# Nanobody variants against a fluoroacetyl-CoA-specific thioesterase-like domain-containing protein

Target, from Synergistales: MLDISQLVSLGSERAIKKTVSVDDTVGNSSLYLEQFLSTSACINMVVRMATEMVDQALPQGFISVGYHTEITHEEPTMMGAEVSYKVVLKEIDGNRLTFDFEISDKNGIVSYGKHVRAVVNYTKLLEKAKERMST

Starting nanobody, numbered sequentially rather than by an antibody scheme: QVQLQESGGGLVQAGGSLRLSCAASGSTSRIKDGDWDRQAPGKQRELVATILSSGRTNYADSVKGRFTISRDNAKNTVYLQMNSLKPEDTAVYYCNADFEGGSSIGDIYWGQGTQVTVSS

In silico complex, binder last:
């Protein structure tokens, strides 16, 4: 029915550079981490980038939603540092799209992982969510 | 490995009825949620009907009162009973489903479609 591989291309990539701002420190678990790029900010950027790569190619009524995300942090990143986000579509399996991502600074990779999105019908998703609330 | 097979499409006169079937095969678990959508040539895809594991149903306004979605858990099959058919119901009808034991988000399967043609 919906052949996602005809809508988006394996190996498609997007890269965005960003200077870590105070907004990118929100969600840290400790005052000791107040000036560091947060895990939630990393994931937020990756999700936004992956969504923009997919959703505009989908038929009306279809969207992508998050299914699985994993991230590894190898190096700390402070506010004021410039980082590069790179997202690459690596696999399409049924209704799932797997993205690899890397976050790097001028000295190399600081974080990396995978983000999996699932293509769903929005109305069906909404009705499922409503059902869980009412029963 | 999981496959959904639609059947029951065909040519019918306006005012007539058809019953579409969507059978799951490939040694799968029971269907949890199912739906039917349709696409006419040159038109956007439209969700027609849903049936959830609870038995709750939902219909597009264009088919309310005329179409009924149902299922038979013993046959692992979802049905769409289409009554009072109109020429504007002409489309390819697609079923899709998710299954017990799988994810309702990441484990959705789609059929290849069945043509319904309503002549005036």
């Amino acid at each position: 029915m919906l052949d996602i591989s005809q809508l988006v291309s394996l190996g498609s990539e997007r890269a965005i550079k960003k200077t870590v701002s105070v907004d990118d420190t929100v969600g840290n678990s400790s005052l000791y981490l107040e000036q560091f790029l947060s895990t939630s900010a990393c994931i937020n950027m990756v999700v936004r980038m992956a969504t923009e790569m997919v959703d505009q190619a989908l038929p009306q009524g279809f969207i992508s939603v998050g299914y699985h995300t994993e991230i590894t942090h190898e190096e700390p990143t402070m506010m004021g540092a410039e980082v590069s986000y790179k997202v690459v579509l690596k696999e399409i399996d049924g209704n799932r799209l797997t993205f690899d991502f890397e976050i790097s600074d001028k000295n190399g990779i600081v974080s990396y992982g995978k983000h999996v999105r699932a293509v769903v019908n929005y109305t069906k998703l909404l009705e499922k969510a409503k059902e869980r609330m009412s029963t | 490995q999981v496959q959904l097979q639609e059947s029951g499409g065909g040519l019918v006169q306006a005012g007539g009825s058809l019953r579409l079937s969507c059978a799951a095969s490939g040694s799968t678990s029971r269907i949890k949620d199912g739906d039917w959508d349709r696409q006419a040539p040159g038109k956007q895809r439209e969700l027609v009907a849903t049936i959830l594991s609870s038995g709750r149903t939902n219909y597009a306004d264009s088919v309310k009162g005329r179409f009924t979605i149902s299922r038979d858990n013993a046959k692992n099959t979802v049905y769409l009973q289409m009554n009072s058919l109109k020429p504007e119901d002409t489309a390819v009808y697609y079923c899709n489903a998710d299954f017990e034991g799988g994810s309702s988000i990441g484990d959705i399967y789609w059929g290849q479609g069945t043509q319904v043609t309503v002549s005036s």

All structures and binding changes were computed rather than measured, and reflect how a predictive model judged each variant's interface.

## Tryptophan in place of Asp35

With tryptophan in place of Asp35 in the binder's CDR1, predicted affinity was higher than for the starting design. The aspartate had formed a salt bridge with the target's Lys124. The tryptophan lay against that lysine instead, and binder Asp33 picked up a salt bridge to it, although two hydrogen bonds were lost elsewhere. A broad ring suits the hydrocarbon stem of lysine, so the variant probably gained packing while keeping the charge paired. It became the reference.

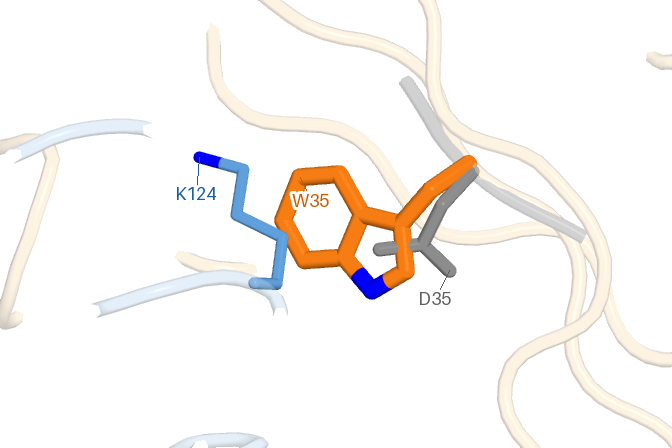
Tryptophan in place of Asp35 beside target Lys124, with the old side chain gray, the new one orange and target residues blue. Here and below, any dashes link polar atoms that lie close in one sampled model; only those that persist from model to model count as bonds in the text.

## Asparagine in place of Ser54, leucine in place of Ile108

Asparagine in place of Ser54 in CDR2, together with leucine in place of Ile108 in CDR3, decreased predicted affinity. The serine had hydrogen-bonded to target Glu131, which the asparagine only grazed. The leucine rested against target Asn95 and Val120 but lacked the isoleucine's backbone hydrogen bond to Asn95. Either loss could have been responsible, and the reference was kept.

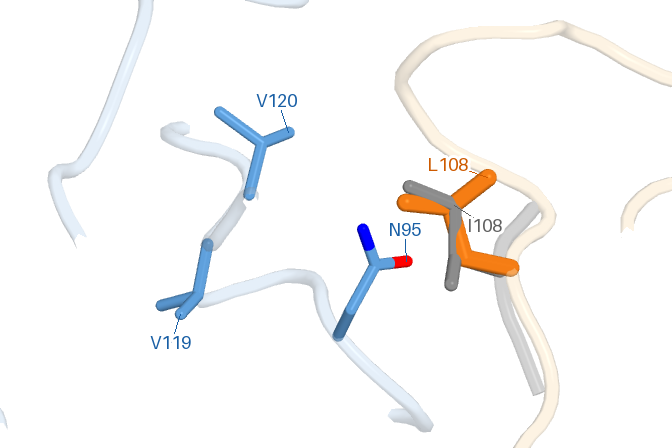
Leucine in place of Ile108, with target Asn95, Val119 and Val120.

## Tryptophan in place of Ser104

Predicted affinity was far lower with tryptophan in place of Ser104 in CDR3. The serine had made only marginal contact with target Lys128, and the variant could not be placed reliably on the target. The large ring may have crowded the interface or reshaped the loop. The mutation was dropped.

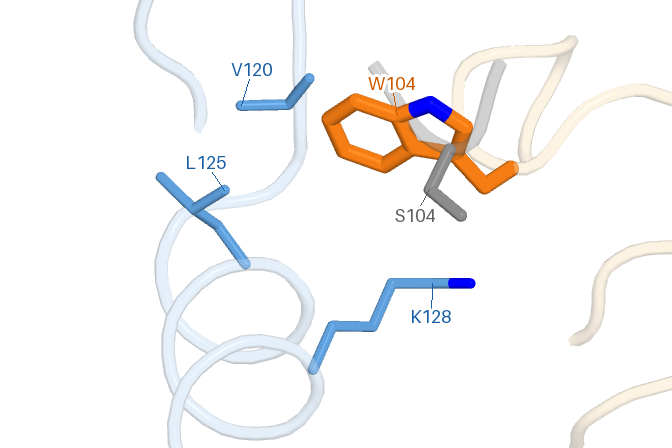
Tryptophan in place of Ser104, with target Val120, Leu125 and Lys128.

## Phenylalanine in place of Leu52

Phenylalanine in place of Leu52 in CDR2 left predicted affinity essentially unchanged. Both side chains lay against target Glu127 and Glu131, suggesting that either hydrophobic shape could cover their stems. Binder Arg56 gained a salt bridge to Glu131, while Asp33 lost one to target Lys128. The reference retained leucine.

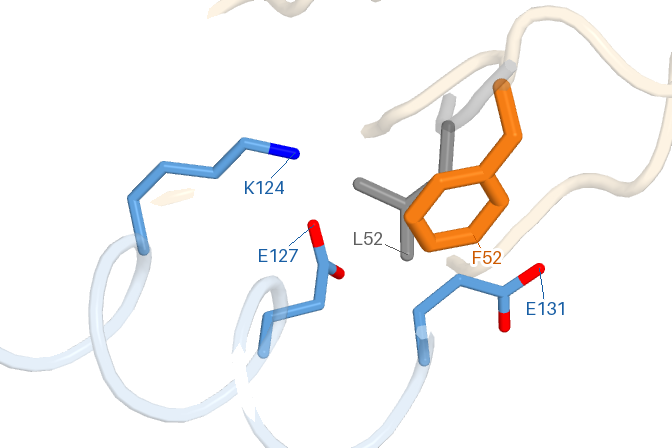
Phenylalanine in place of Leu52, with target Lys124, Glu127 and Glu131.

## Arginine in place of Trp35

Arginine in place of Trp35 sharply decreased predicted affinity, and no dependable binding arrangement emerged. The mutation removed the ring that had covered target Lys124 and probably brought a positive charge next to it. Repulsion would explain why aspartate and tryptophan were both accommodated here while arginine was not. Tryptophan stayed.

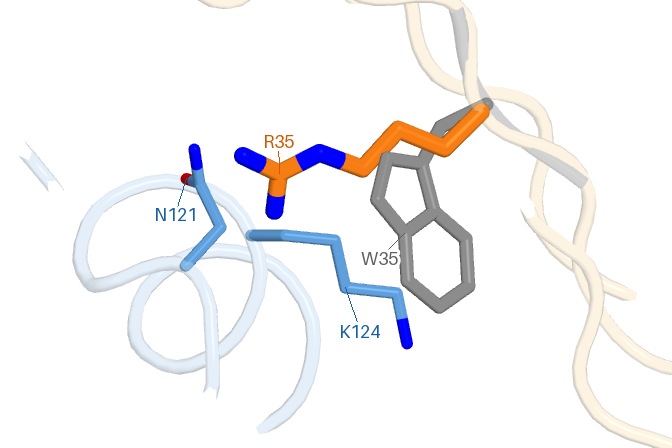
Arginine in place of Trp35, laid onto the reference pose, with target Asn121 and Lys124.

## Aspartate in place of Trp35, asparagine in place of Asp107

Predicted affinity was lower with aspartate in place of Trp35 and asparagine in place of Asp107 in CDR3. Asp35 recovered its salt bridge to target Lys124, and binder Asp33 lost its own. Neutral Asn107 gave up the salt bridge to target Arg96 and only brushed that residue and Asn95. Since the first variant had already favored tryptophan at 35, the cost of neutralizing Asp107 remained uncertain. Neither mutation was kept.

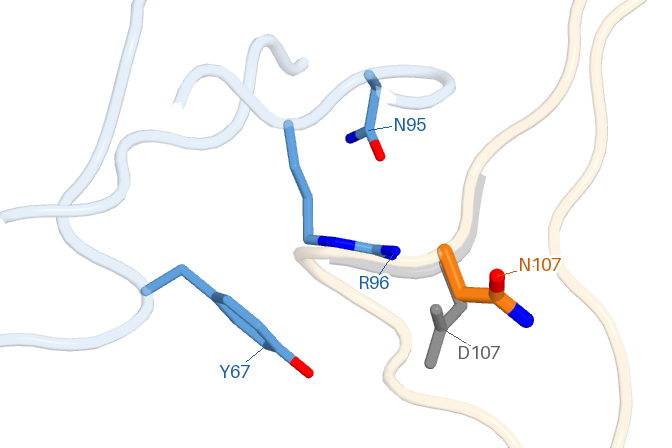
Asparagine in place of Asp107, with target Tyr67, Asn95 and Arg96.

## Arginine in place of Asn58

With arginine in place of Asn58 in CDR2, predicted affinity decreased. The asparagine had rested against target Glu127, and the arginine kept that contact while adding salt bridges to Glu127 and Glu131. Meanwhile, binder Asp33 lost its hold on target Lys128. Exposed charge pairs compete with water, so the new ones may have been worth little. The reference stood.

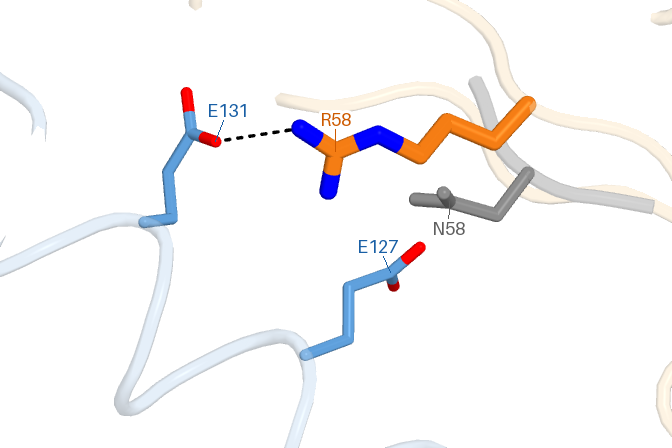
Arginine in place of Asn58, with target Glu127 and Glu131.

## Lysine in place of Asn58

Lysine in place of Asn58 also gave lower predicted affinity and was set aside. It touched target Glu127 without forming a salt bridge, and binder Asp33 again separated from target Lys128. That separation had also occurred with Phe52 at no net cost, so it was not a full explanation. Position 58 seemed to prefer a short, neutral side chain to a long, positive one.

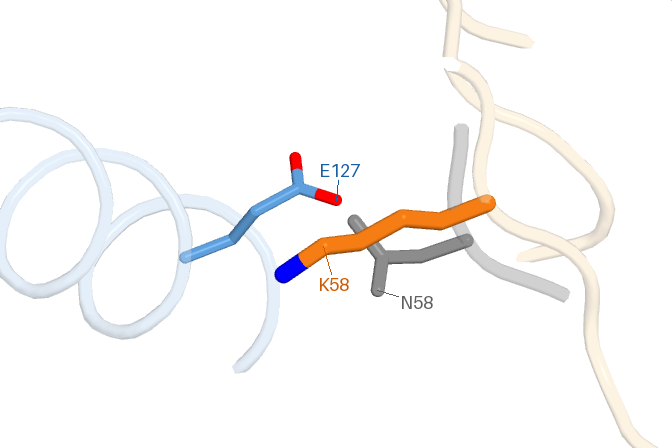
Lysine in place of Asn58, with target Glu127.

## Glycine in place of Asp33, alanine in place of Gly106

Glycine in place of Asp33, combined with alanine in place of Gly106 in CDR3, made predicted affinity much lower and left the binder's placement unresolved. Asp33 had bridged target Lys124 and Lys128, which glycine cannot do. Gly106 had made a backbone hydrogen bond to target Arg96, where an added methyl group might have strained the loop. The effects could not be separated, and both mutations were discarded.

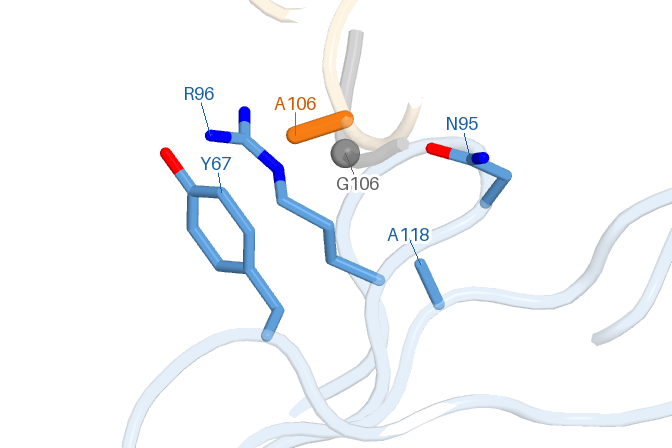
Alanine in place of Gly106, with target Tyr67, Asn95, Arg96 and Ala118.

## Glutamine in place of Lys32

Predicted affinity increased with glutamine in place of Lys32 in CDR1. Both residues made only slight contact with target Lys128, and binder Ile105 lost its contact with target Tyr67, so the contacts did not explain the gain. Removing a positive charge near the target's lysines may have eased repulsion. This variant became the reference, carrying Gln32 and Trp35.

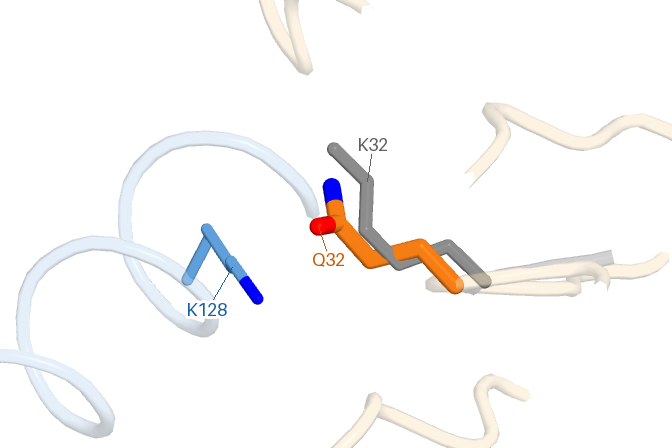
Glutamine in place of Lys32, with target Lys128.

## Alanine in place of Ser103

Alanine in place of Ser103 in CDR3 produced a large decrease in predicted affinity, with no trustworthy model of the complex. The serine had scarcely reached target Tyr67, so its contacts offered little explanation. Its hydroxyl may have helped to hold the loop's shape. Serine was retained.

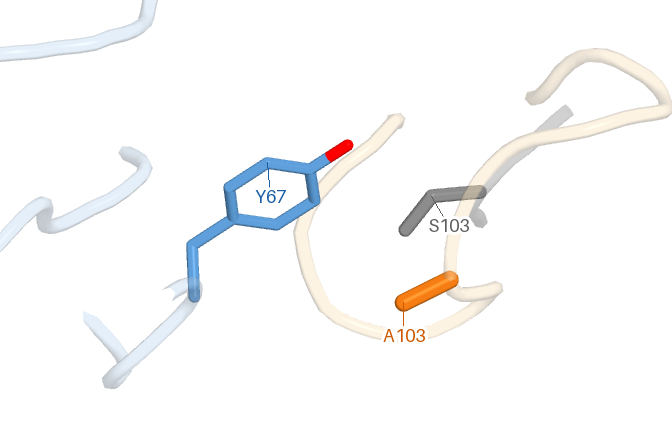
Alanine in place of Ser103, with target Tyr67.

## Proline in place of Asp33, glutamine in place of Arg56

With proline in place of Asp33 and glutamine in place of Arg56 in CDR2, predicted affinity was far lower, and the binder had no well-defined position. Proline removed the charge that had paired with target Lys124 and Lys128, and it also restricts the backbone. Arg56 had hydrogen-bonded to target Ser134. Either mutation might have done the damage, and neither was carried forward.

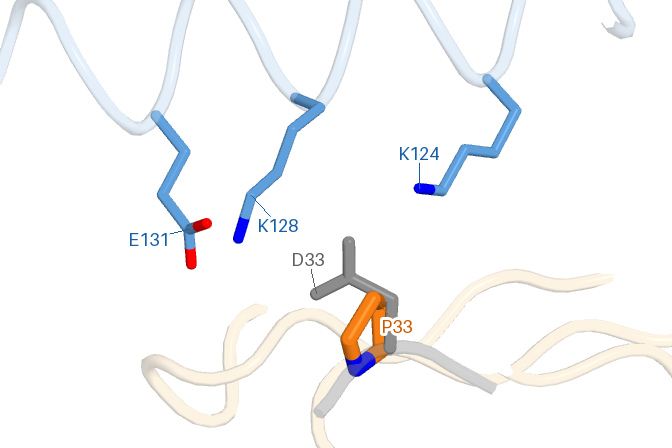
Proline in place of Asp33, laid onto the reference pose, with target Lys124, Lys128 and Glu131.

## Glutamate in place of Asp33 and of Leu52

Glutamate in place of both Asp33 and Leu52 decreased predicted affinity greatly. Glu33 kept the salt bridges to target Lys124 and Lys128 but no longer packed against them, and its charge lay near Glu127 as well as Glu131. Glu52 exchanged the leucine's packing for another negative charge close to Glu131, and binder Ser53 and Ser54 lost hydrogen bonds. Crowding of like charges was the likely cause. The reference was unchanged.

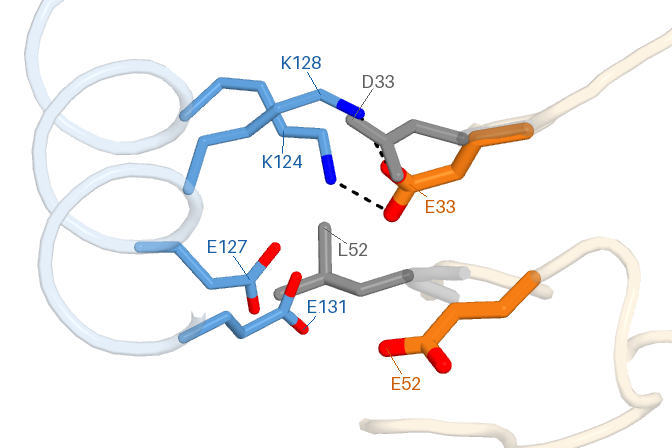
Glutamate in place of Asp33 and Leu52, with target Lys124, Glu127, Lys128 and Glu131.

## Glutamine in place of Ser53, tyrosine in place of Ser54

Predicted affinity was higher with glutamine in place of Ser53 and tyrosine in place of Ser54, both in CDR2. Gln53 kept a hydrogen bond to target Lys128 and now bonded to Glu131 through its backbone. Tyr54 lost the serine's side-chain bond to Glu131, kept the backbone bond and extended its packing to target Thr135. Binder Gly55 added another backbone bond to Glu131. The loop appeared to fit more closely around this glutamate, and both mutations entered the reference.

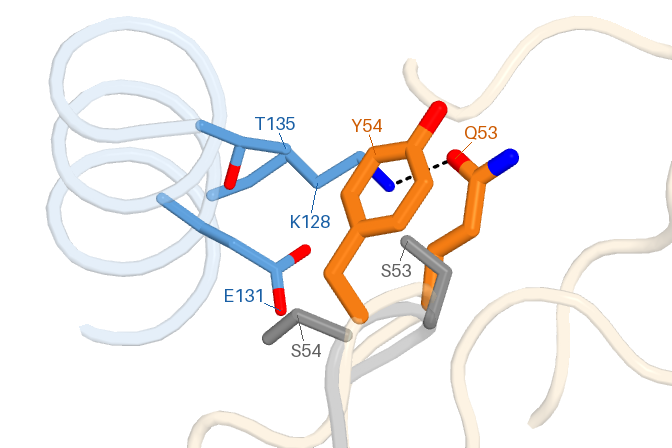
Glutamine in place of Ser53 and tyrosine in place of Ser54, with target Lys128, Glu131 and Thr135.

## Asparagine in place of Tyr54

Asparagine in place of Tyr54 decreased predicted affinity. It added a side-chain hydrogen bond to target Glu131 but did not reach Thr135. The binder also lost the bonds from Gln53 to target Lys128, Gly55 to Glu131 and Arg56 to Glu127. The ring's wider coverage and support of the loop apparently mattered more than one extra hydrogen bond, and tyrosine was kept.

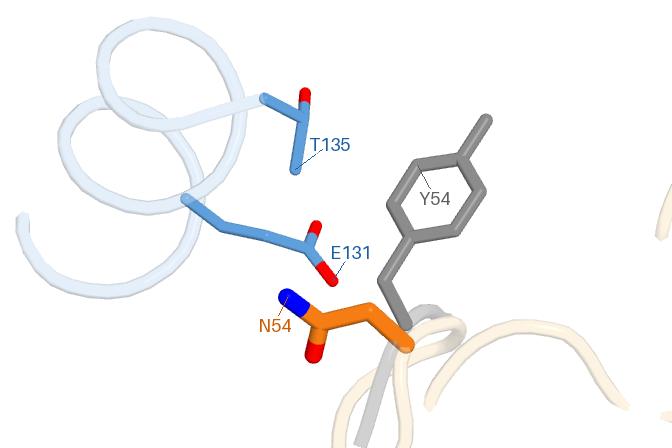
Asparagine in place of Tyr54, with target Glu131 and Thr135.

## The resulting design

The best design carried Gln32, Trp35, Gln53 and Tyr54. Its interface was modelled with confidence, and its predicted affinity was far higher than that of the start.

Final nanobody: QVQLQESGGGLVQAGGSLRLSCAASGSTSRIQDGWWDRQAPGKQRELVATILQYGRTNYADSVKGRFTISRDNAKNTVYLQMNSLKPEDTAVYYCNADFEGGSSIGDIYWGQGTQVTVSS

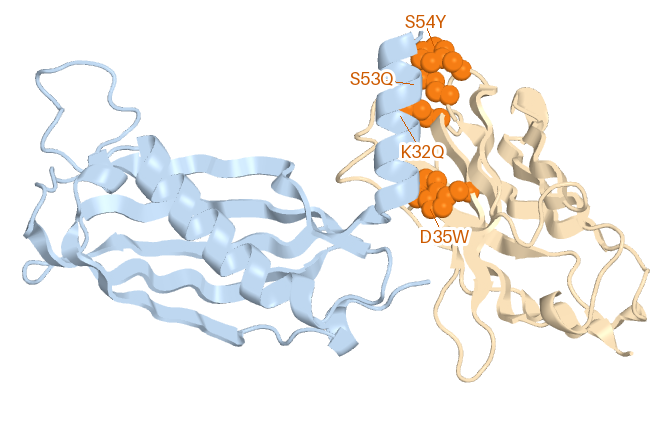
The whole final complex, with the target pale blue, the binder pale orange and the side chains that differ from the start as orange spheres.

## What the predictions favored

The predictions favored a close fit to the target's charged helical surface at Lys124, Glu127, Lys128 and Glu131. On the binder, this meant tryptophan at 35 against Lys124, a neutral residue at 32, leucine or phenylalanine at 52, and Gln53 with an aromatic residue at 54 that reached Thr135. Asp33 paired with both lysines. Every variant replacing it had much lower predicted affinity, though each carried a second mutation.

The favored design also kept its CDR3, with backbone hydrogen bonds to target Asn95 and Arg96 and salt bridges from Asp98 to Lys124 and Asp107 to Arg96. Framework residues Arg45, Tyr94 and Trp110 enclosed target Met1 but were never varied.

The predictions argued against positive side chains at binder positions 32, 35 and 58, added negative charge near target Glu131, and asparagine at 54. They also disfavored bulk at 104 and loss of the hydroxyl at 103, even though both serines made little contact with the target.